# Fitting an antibody Fv to a Helicobacter FeoA-like protein

This site asks a binder to handle two kinds of chemistry side by side: an extended stretch rich in valine and isoleucine, and neighboring helices that carry charged side chains. It belongs to the ferrous iron transporter FeoA-like domain-containing protein of Helicobacter, and the sequence shown may be a single domain of it.

Target: MKIDIIVVVIMTLLDMQHNETYRIKSVCNMQNLLAQRLHSLGIYEGASVRLGYVSMWQHTYSVYVNGTQVALRKSEAELIEIEKI

Starting Fv: VH: QVQLLESGGKLVKPGGSLRLSCAASGFNFSENRMIWIRQAPGKGLEWISYILAGTNNAIYADSLMGRFTISRDNAKNSLYLQMNSLRTEDTAVYYCARILRILVNGSPGGVIIEHWGQGTLVTVSS VL: DIVMTQSPLSLPVTPGEPASISCRSSQSLLDGNGINYLEWYLQKPGQSPQLLIYLASNRFSGVPDRFSGSGSGTDFTLKISRVEAEDAGVYYCMQYLGITLTFGGGTKVEIK

Co-folded model of the target and the binder:
């Protein structure tokens, strides 16, 4: 397998601002259970997202994906590249 | 080009507080993660915290939990470190730096720490 | 809690000779895609640190080809094929597995 490495400035779901809308640009590991779960929740390339609730404990990180609220761990959000609309 | 300049380091007494600043230029500050790293005299590098792009959401080293707060002001292209309850072991040069994400096969796969400031010295002594 | 252990602590080297620096992590840094989350940094005297190697073996832009990184899992090596006077300084390994970072304790390379 060839590994293609690019050093760039990118954003992930973890980098969202409140009151901004973003589009999902890529979702890693489409071949594993995590990627399948994210896809079933509407988290795939092209989906519209915005920041939802962030708990005071900062373990719960939620986003609105096409209007539906989805809870994610920070480690999961880090795997989803976004771009500003 | 990209420039980062730390300021605010000075002599403070144990138990005191200090806020460090990092002025950024030459890149889109609000879209970049920023990091504080310190180095005690004659010692190695120690990560303190990084702050996520666009927000005040941050990840902290466990050892510094509760005493230090990282923040940013995107309108001023500035990064901050609020340090409270200072101890003599907090004496160090404090660096700010930029974090870049690495894409591996089109997906987020890691980070590098690129473009370091020149540091600001904090001395905690009675 | 990933602990990064470097050896040796100090490495005096004659110019023109090779140097080898070891870094060991308390946990594997290898992910399921074959990527090792290990970096090497150099801090020259009186300067801020600079990146040399990322993802265990990739030289960063502008880094001379006399620098090479190797290793996988828990054991990593930085080699300098012919040390030059400008290579003096403290070398640090760093891990970024997950969302936290840990530096090694450093290896001081001194030119004899």

All structures here are computer models, and every outcome is a prediction drawn from them, not a measurement. Numbering runs sequentially along each chain and follows no antibody scheme. Residues belong to the binder when marked heavy-chain or light-chain, and the partners they contact are the target's. Each round alters the current lead, the best design so far, and is judged against it.

## 1. Heavy-chain position 58

The change is A to D at position 58, in CDR-H2, where alanine only grazes target Q58 and K74. The calculation has no real preference, and the starting design remains the current lead. The aspartate brushes V54 and M56 without pairing with K74, so its charge appears to go unused.

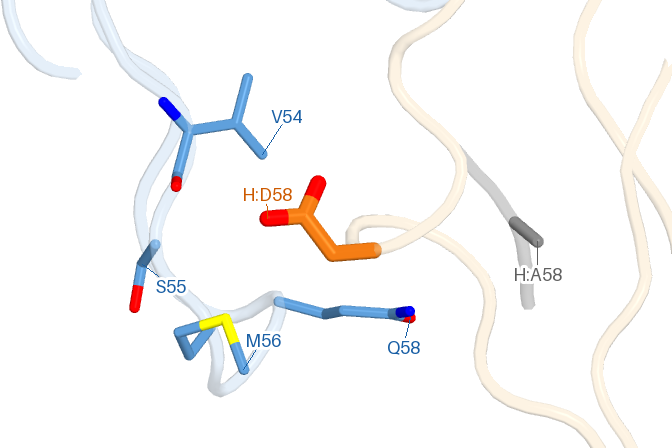
Heavy-chain A to D at position 58 near target V54, S55, M56 and Q58, with the old side chain gray, the new one orange and target residues blue. Throughout, dashed lines are the polar contacts of just the one model drawn; only those that persist from model to model count as bonds in the text.

## 2. Heavy-chain position 112

Next comes I to M at position 112, in CDR-H3, where isoleucine rests against target V7. The modelled interface improves, and this becomes the current lead.

Methionine keeps the V7 contact while its neighbors rearrange. Heavy-chain L100 moves from V7 to V9, heavy-chain I102 reaches V7, and heavy-chain P108 meets C28, although heavy-chain G54 loses its backbone hydrogen bond to Q17. A flexible, unbranched side chain may let the loop settle better along the hydrophobic strand.

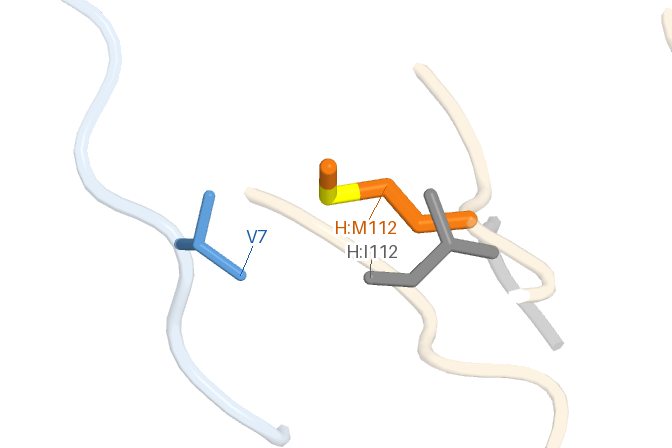
Heavy-chain I to M at position 112, beside target V7.

## 3. Light-chain position 96

This round tests Y to I at position 96, in CDR-L3, where tyrosine hydrogen-bonds to target E78. It is strongly disfavored by the calculation and is dropped. No reliable binding arrangement emerges. Isoleucine cannot donate a side-chain hydrogen bond, which probably leaves the carboxylate poorly satisfied, though the lost ring may matter too.

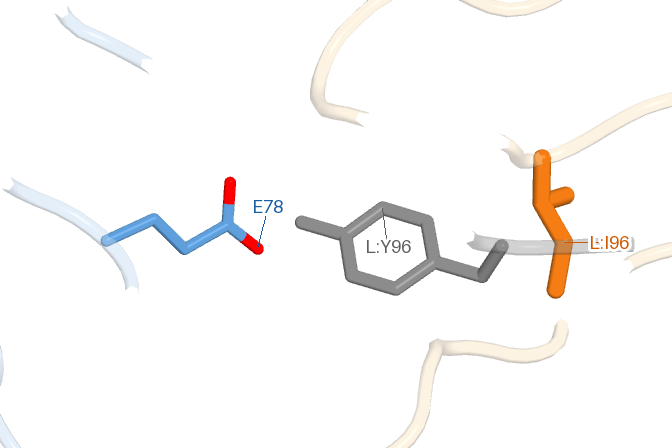
Heavy-lined against target E78 is light-chain Y to I at position 96.

## 4. Heavy-chain position 33

The change is R to M at position 33, in CDR-H1. Arginine hydrogen-bonds to target T12 and forms salt bridges with D15 and E78. The modelled interface deteriorates sharply, so arginine stays. The variant cannot be placed with confidence. Methionine offers length but no charge, and presumably cannot compensate for covering these acidic groups.

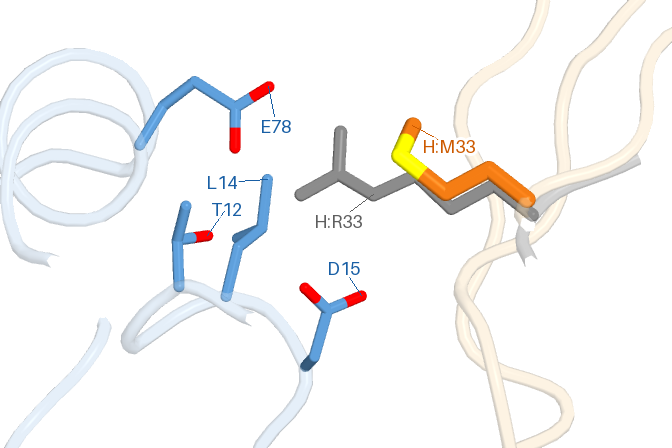
Heavy-chain R to M at position 33, overlaid on the earlier pose near target T12, L14, D15 and E78.

## 5. Heavy-chain positions 54 and 101

Here G to K at position 54 accompanies R to L at position 101. The CDR-H2 glycine only skims target Q17. The CDR-H3 arginine lies against I10, T12 and E78, engaging E78 through both a salt bridge and a hydrogen bond to its backbone.

The calculation heavily disfavors the pair, and neither is kept. The resulting pose is too uncertain to read. Losing the arginine is a plausible cause, but this round cannot separate that from the added lysine.

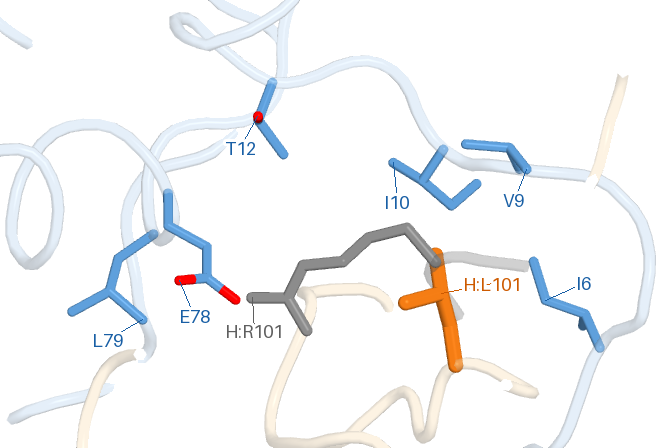
Heavy-chain R to L at position 101, with target I6, V9, I10, T12, E78 and L79.

## 6. Heavy-chain position 101

R to I at position 101 is made alone, replacing the same arginine beside target I10, T12 and E78. Again the modelled interface deteriorates severely, and the current lead stands. With no trustworthy pose, the reason must be inferred: isoleucine could suit I10, but it has nothing polar to offer E78.

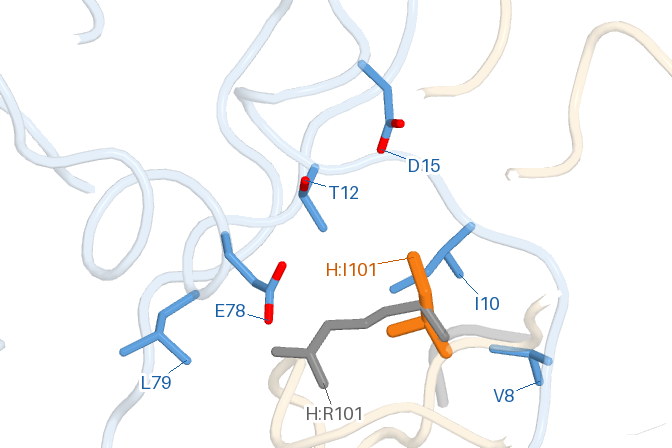
Heavy-chain R to I at position 101, near target V8, I10, T12, D15, E78 and L79.

## 7. Light-chain position 31

In CDR-L1, D to L at position 31 replaces an aspartate that touches target M30. The change is disfavored by the calculation and set aside. Leucine still touches M30, a seemingly good hydrophobic match, so the contacts do not explain the decline.

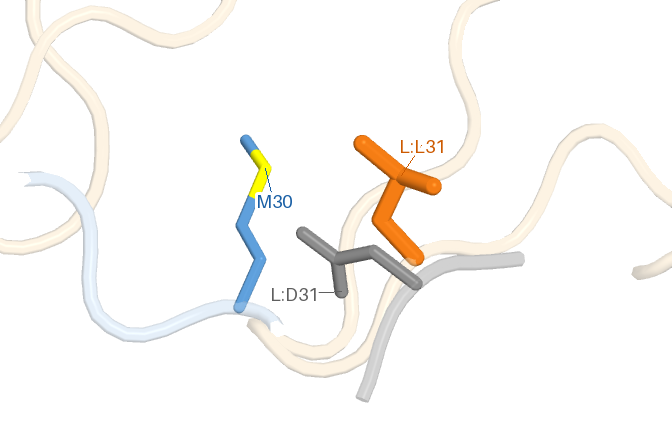
Light-chain D to L at position 31, beside target M30.

## 8. Heavy-chain position 105 and light-chain position 31

This round combines heavy-chain N to Y at position 105 with light-chain D to Y at position 31. The CDR-H3 asparagine has only a glancing contact with target D4, and the aspartate sits against M30. The modelled interface deteriorates, and both changes are discarded.

Heavy-chain Y105 meets I5, and light-chain Y31 covers M30 and L79. However, heavy-chain S107 leaves C28, and heavy-chain P108 leaves I10 and L79. The added bulk may displace CDR-H3, though neither tyrosine can be singled out.

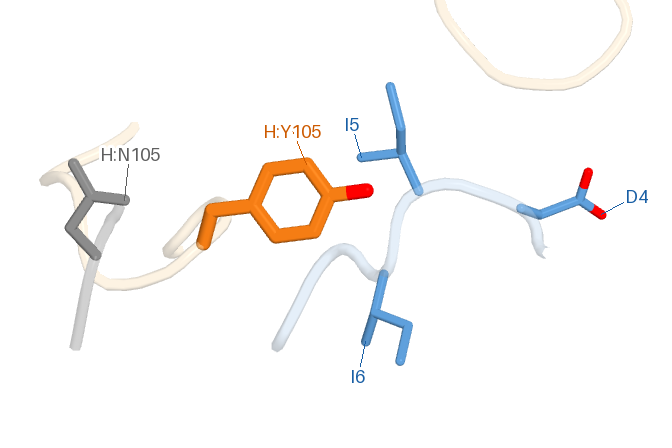
Heavy-chain N to Y at position 105, with the old binder overlaid on the new pose near target D4, I5 and I6.

## 9. Heavy-chain position 107

The change is S to R at position 107, where the CDR-H3 serine touches target C28. The calculation disfavors it, so serine remains. Arginine keeps C28, reaches N29 and hydrogen-bonds to the backbone of V27. These additions do not account for the result, although confining a flexible, charged side chain without an acidic partner may be costly.

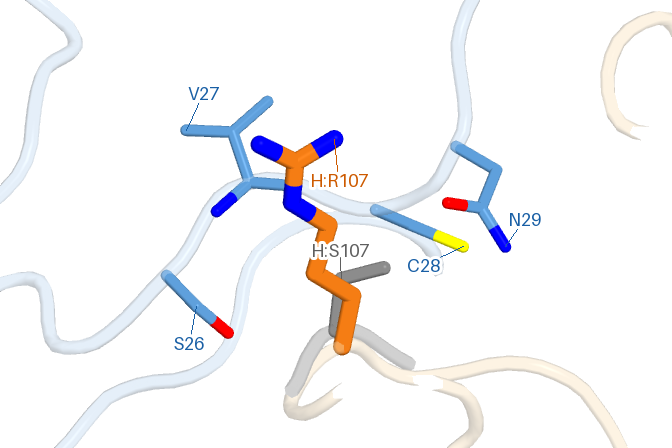
Heavy-chain S to R at position 107, alongside target S26, V27, C28 and N29.

## 10. Heavy-chain positions 33 and 108

R to K at position 33 is paired with P to E at position 108. The arginine links target T12, D15 and E78, while the CDR-H3 proline nestles against I10, C28, L79 and E81. Together they are strongly disfavored by the calculation, and neither goes forward.

The model finds no convincing placement. Lysine keeps the charge but lacks arginine's broad hydrogen-bonding head, while glutamate removes proline's rigidity and could repel E81. Either or both might be responsible.

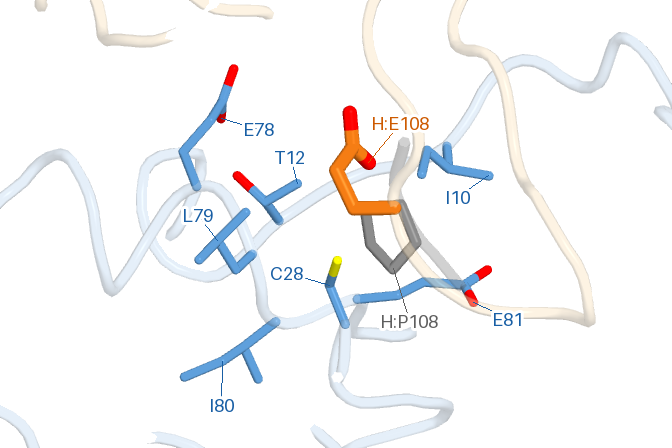
Heavy-chain P to E at position 108, overlaid on the earlier pose near target I10, C28, L79 and E81.

## 11. Heavy-chain position 103

Next is L to M at position 103, in CDR-H3, where leucine leans on target I10. The change is favored by the calculation and joins heavy-chain M112 in the current lead.

Methionine retains I10, reaches E81 and makes a backbone-to-backbone hydrogen bond with V8. Its flexibility may help the loop align with the target strand. The gain comes even though heavy-chain S107 loses C28 and light-chain D31 loses M30.

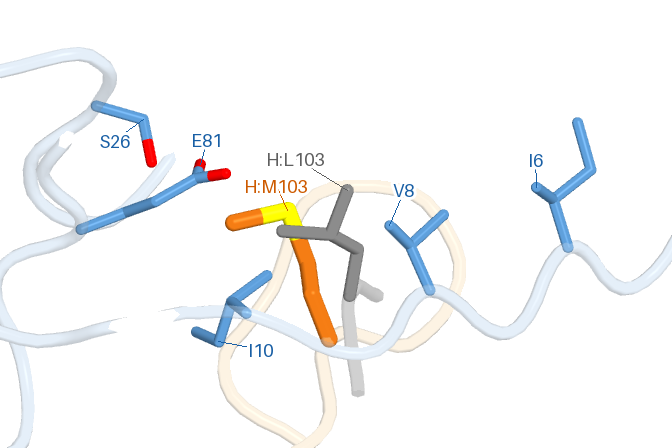
Heavy-chain L to M at position 103, among target I6, V8, I10, S26 and E81.

## 12. Heavy-chain position 33

R to Y at position 33 replaces the arginine that bridges target D15 and E78 and hydrogen-bonds to T12. The modelled interface deteriorates drastically, and arginine is retained. No dependable pose results. Tyrosine can donate a hydrogen bond, but like methionine it is neutral, which suggests that this acidic patch needs a countercharge.

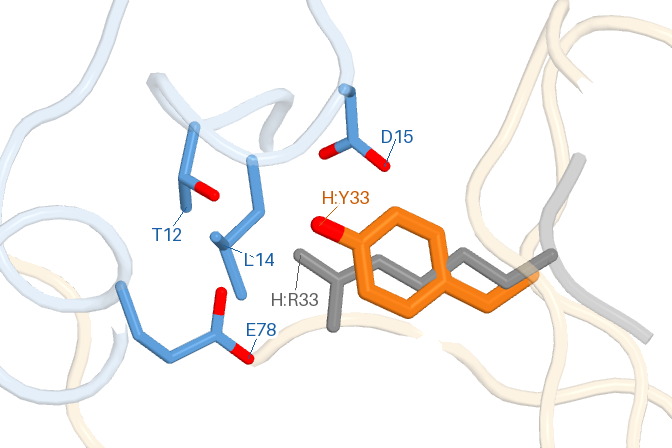
Heavy-chain R to Y at position 33, overlaid on the earlier pose near target T12, L14, D15 and E78.

## 13. Heavy-chain position 101

The change is R to Y at position 101. In the current lead, this arginine pairs its backbone with target I10, lies along I10, T12 and E78, and holds E78 by both carboxylate and backbone. The calculation disfavors tyrosine by a wide margin, and it is dropped. The variant's placement is unreliable. Like the aliphatic replacements, tyrosine cannot form the salt bridge, the likeliest shared deficit.

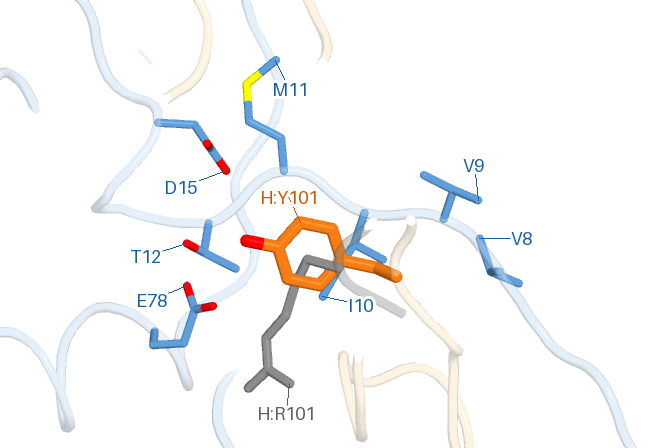
Heavy-chain R to Y at position 101, overlaid on the earlier pose near target V8, I10, T12, D15 and E78.

## 14. Heavy-chain position 55 and light-chain position 54

Heavy-chain T to G at position 55 comes with light-chain Y to I at position 54. The CDR-H2 threonine contacts target Q17, and the framework tyrosine contacts V7. The modelled interface improves, and both changes enter the current lead.

The new residues do little directly: glycine grazes M56 and isoleucine grazes I5. Elsewhere, heavy-chain L52 gains D15, heavy-chain N57 hydrogen-bonds to K74, and heavy-chain I102 gains V9. Smaller side chains may give the surrounding loops room to seat, but the credit cannot be divided between the changes.

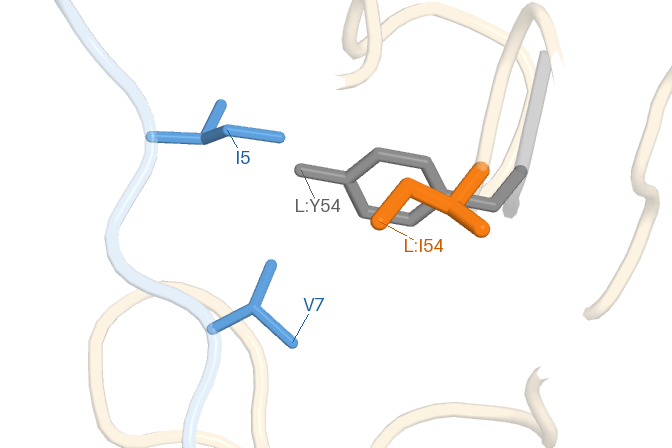
Light-chain Y to I at position 54, near target I5 and V7.

## 15. Light-chain position 99

I to V at position 99 shortens a CDR-L3 side chain lying against target K74, S75 and E78. The modelled interface is essentially unchanged, and isoleucine stays. Valine keeps K74 and E78, so the lost S75 contact seems to matter little.

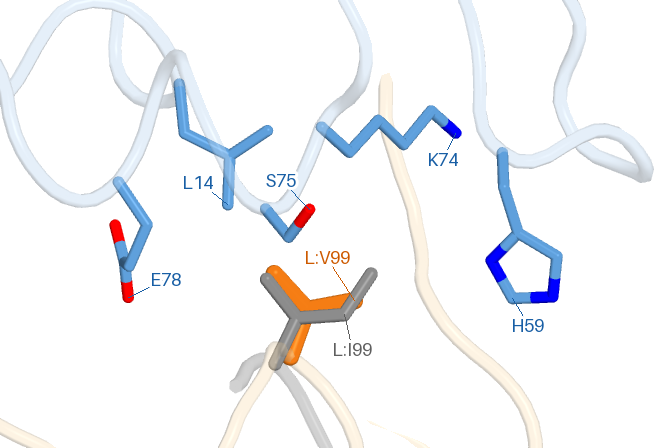
Light-chain I to V at position 99, with target L14, H59, K74, S75 and E78.

## 16. Light-chain position 59

This round makes R to W at position 59, in CDR-L2, where arginine scarcely reaches target I5. The calculation is indifferent, and the current lead holds. Tryptophan rests on K2 and heavy-chain V104 gains I5, but contacts near the end of the target chain may be too peripheral to help.

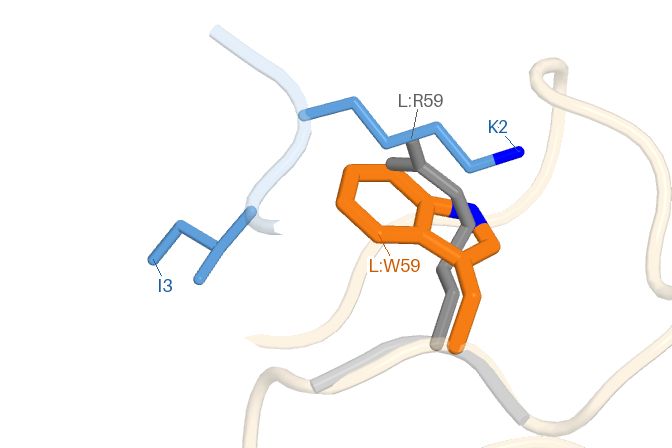
Light-chain R to W at position 59, near target K2 and I3.

## 17. Light-chain position 32

The change is G to S at position 32, in CDR-L1, where glycine is just within reach of target Q31. The modelled interface neither improves nor deteriorates appreciably, so glycine remains. Serine only brushes M30 and Q31, and heavy-chain V104 again picks up I5. This edge position appears to accommodate a small side chain without benefiting from it.

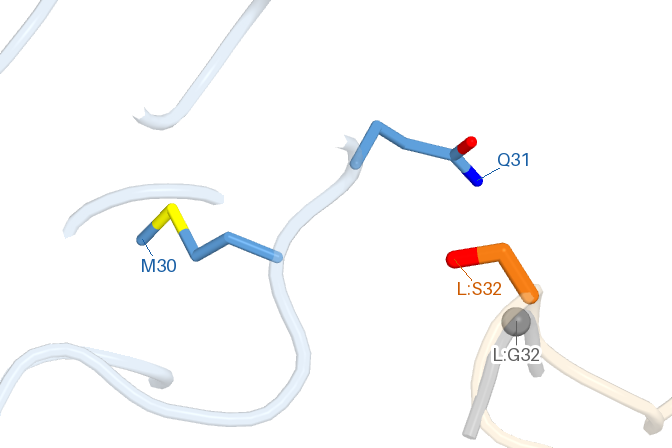
Light-chain G to S at position 32, beside target M30 and Q31.

## The resulting design and what the target wants

The best design is the lead from round 14, carrying heavy-chain G55, M103 and M112 and light-chain I54. The calculation favors it strongly over the start, though confidence in its predicted interface is only moderate.

Final Fv: VH: QVQLLESGGKLVKPGGSLRLSCAASGFNFSENRMIWIRQAPGKGLEWISYILAGGNNAIYADSLMGRFTISRDNAKNSLYLQMNSLRTEDTAVYYCARILRIMVNGSPGGVMIEHWGQGTLVTVSS VL: DIVMTQSPLSLPVTPGEPASISCRSSQSLLDGNGINYLEWYLQKPGQSPQLLIILASNRFSGVPDRFSGSGSGTDFTLKISRVEAEDAGVYYCMQYLGITLTFGGGTKVEIK

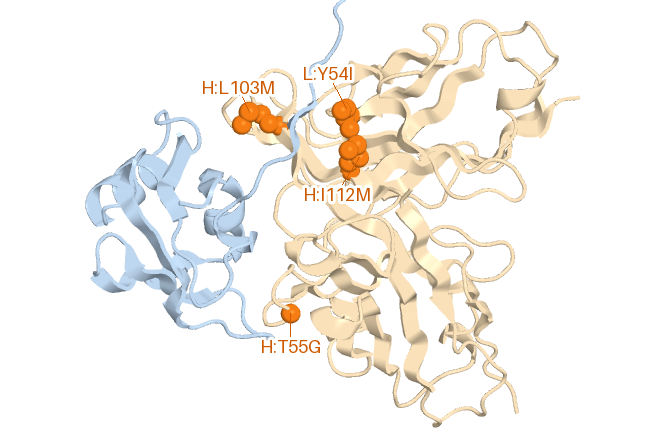
The whole final complex, with the target pale blue, the binder pale orange and side chains that differ from the start as orange spheres.

Above all, the predictions favor meeting the target's acidic patch with arginines at heavy-chain 33, facing T12, D15 and E78, and heavy-chain 101, facing E78. Light-chain Y96 adds a hydrogen bond to E78. Every neutral replacement tried at these positions is strongly disfavored, and lysine at heavy-chain 33 has not been tested alone.

Along target I5 to I10, the models favor a CDR-H3 that pairs backbone with backbone through heavy-chain R101, M103 and N105, while heavy-chain L100, I102 and M103 cover the hydrophobic side chains. Flexible methionine is preferred to the original branched residues at heavy-chain 103 and 112. The smaller heavy-chain G55 and light-chain I54 are supported only as a pair. Around the helices, heavy-chain L52 covers L14 and D15, heavy-chain N57 bonds to K74, and either isoleucine or valine serves at light-chain 99.

The predictions argue against leucine at light-chain 31, arginine at heavy-chain 107, and tyrosines together at heavy-chain 105 and light-chain 31. The changes tried at heavy-chain 58 and light-chain 32 and 59 make little difference. Added contacts alone are a poor guide here: the calculation favors keeping the charged anchors intact and refining the fit around them.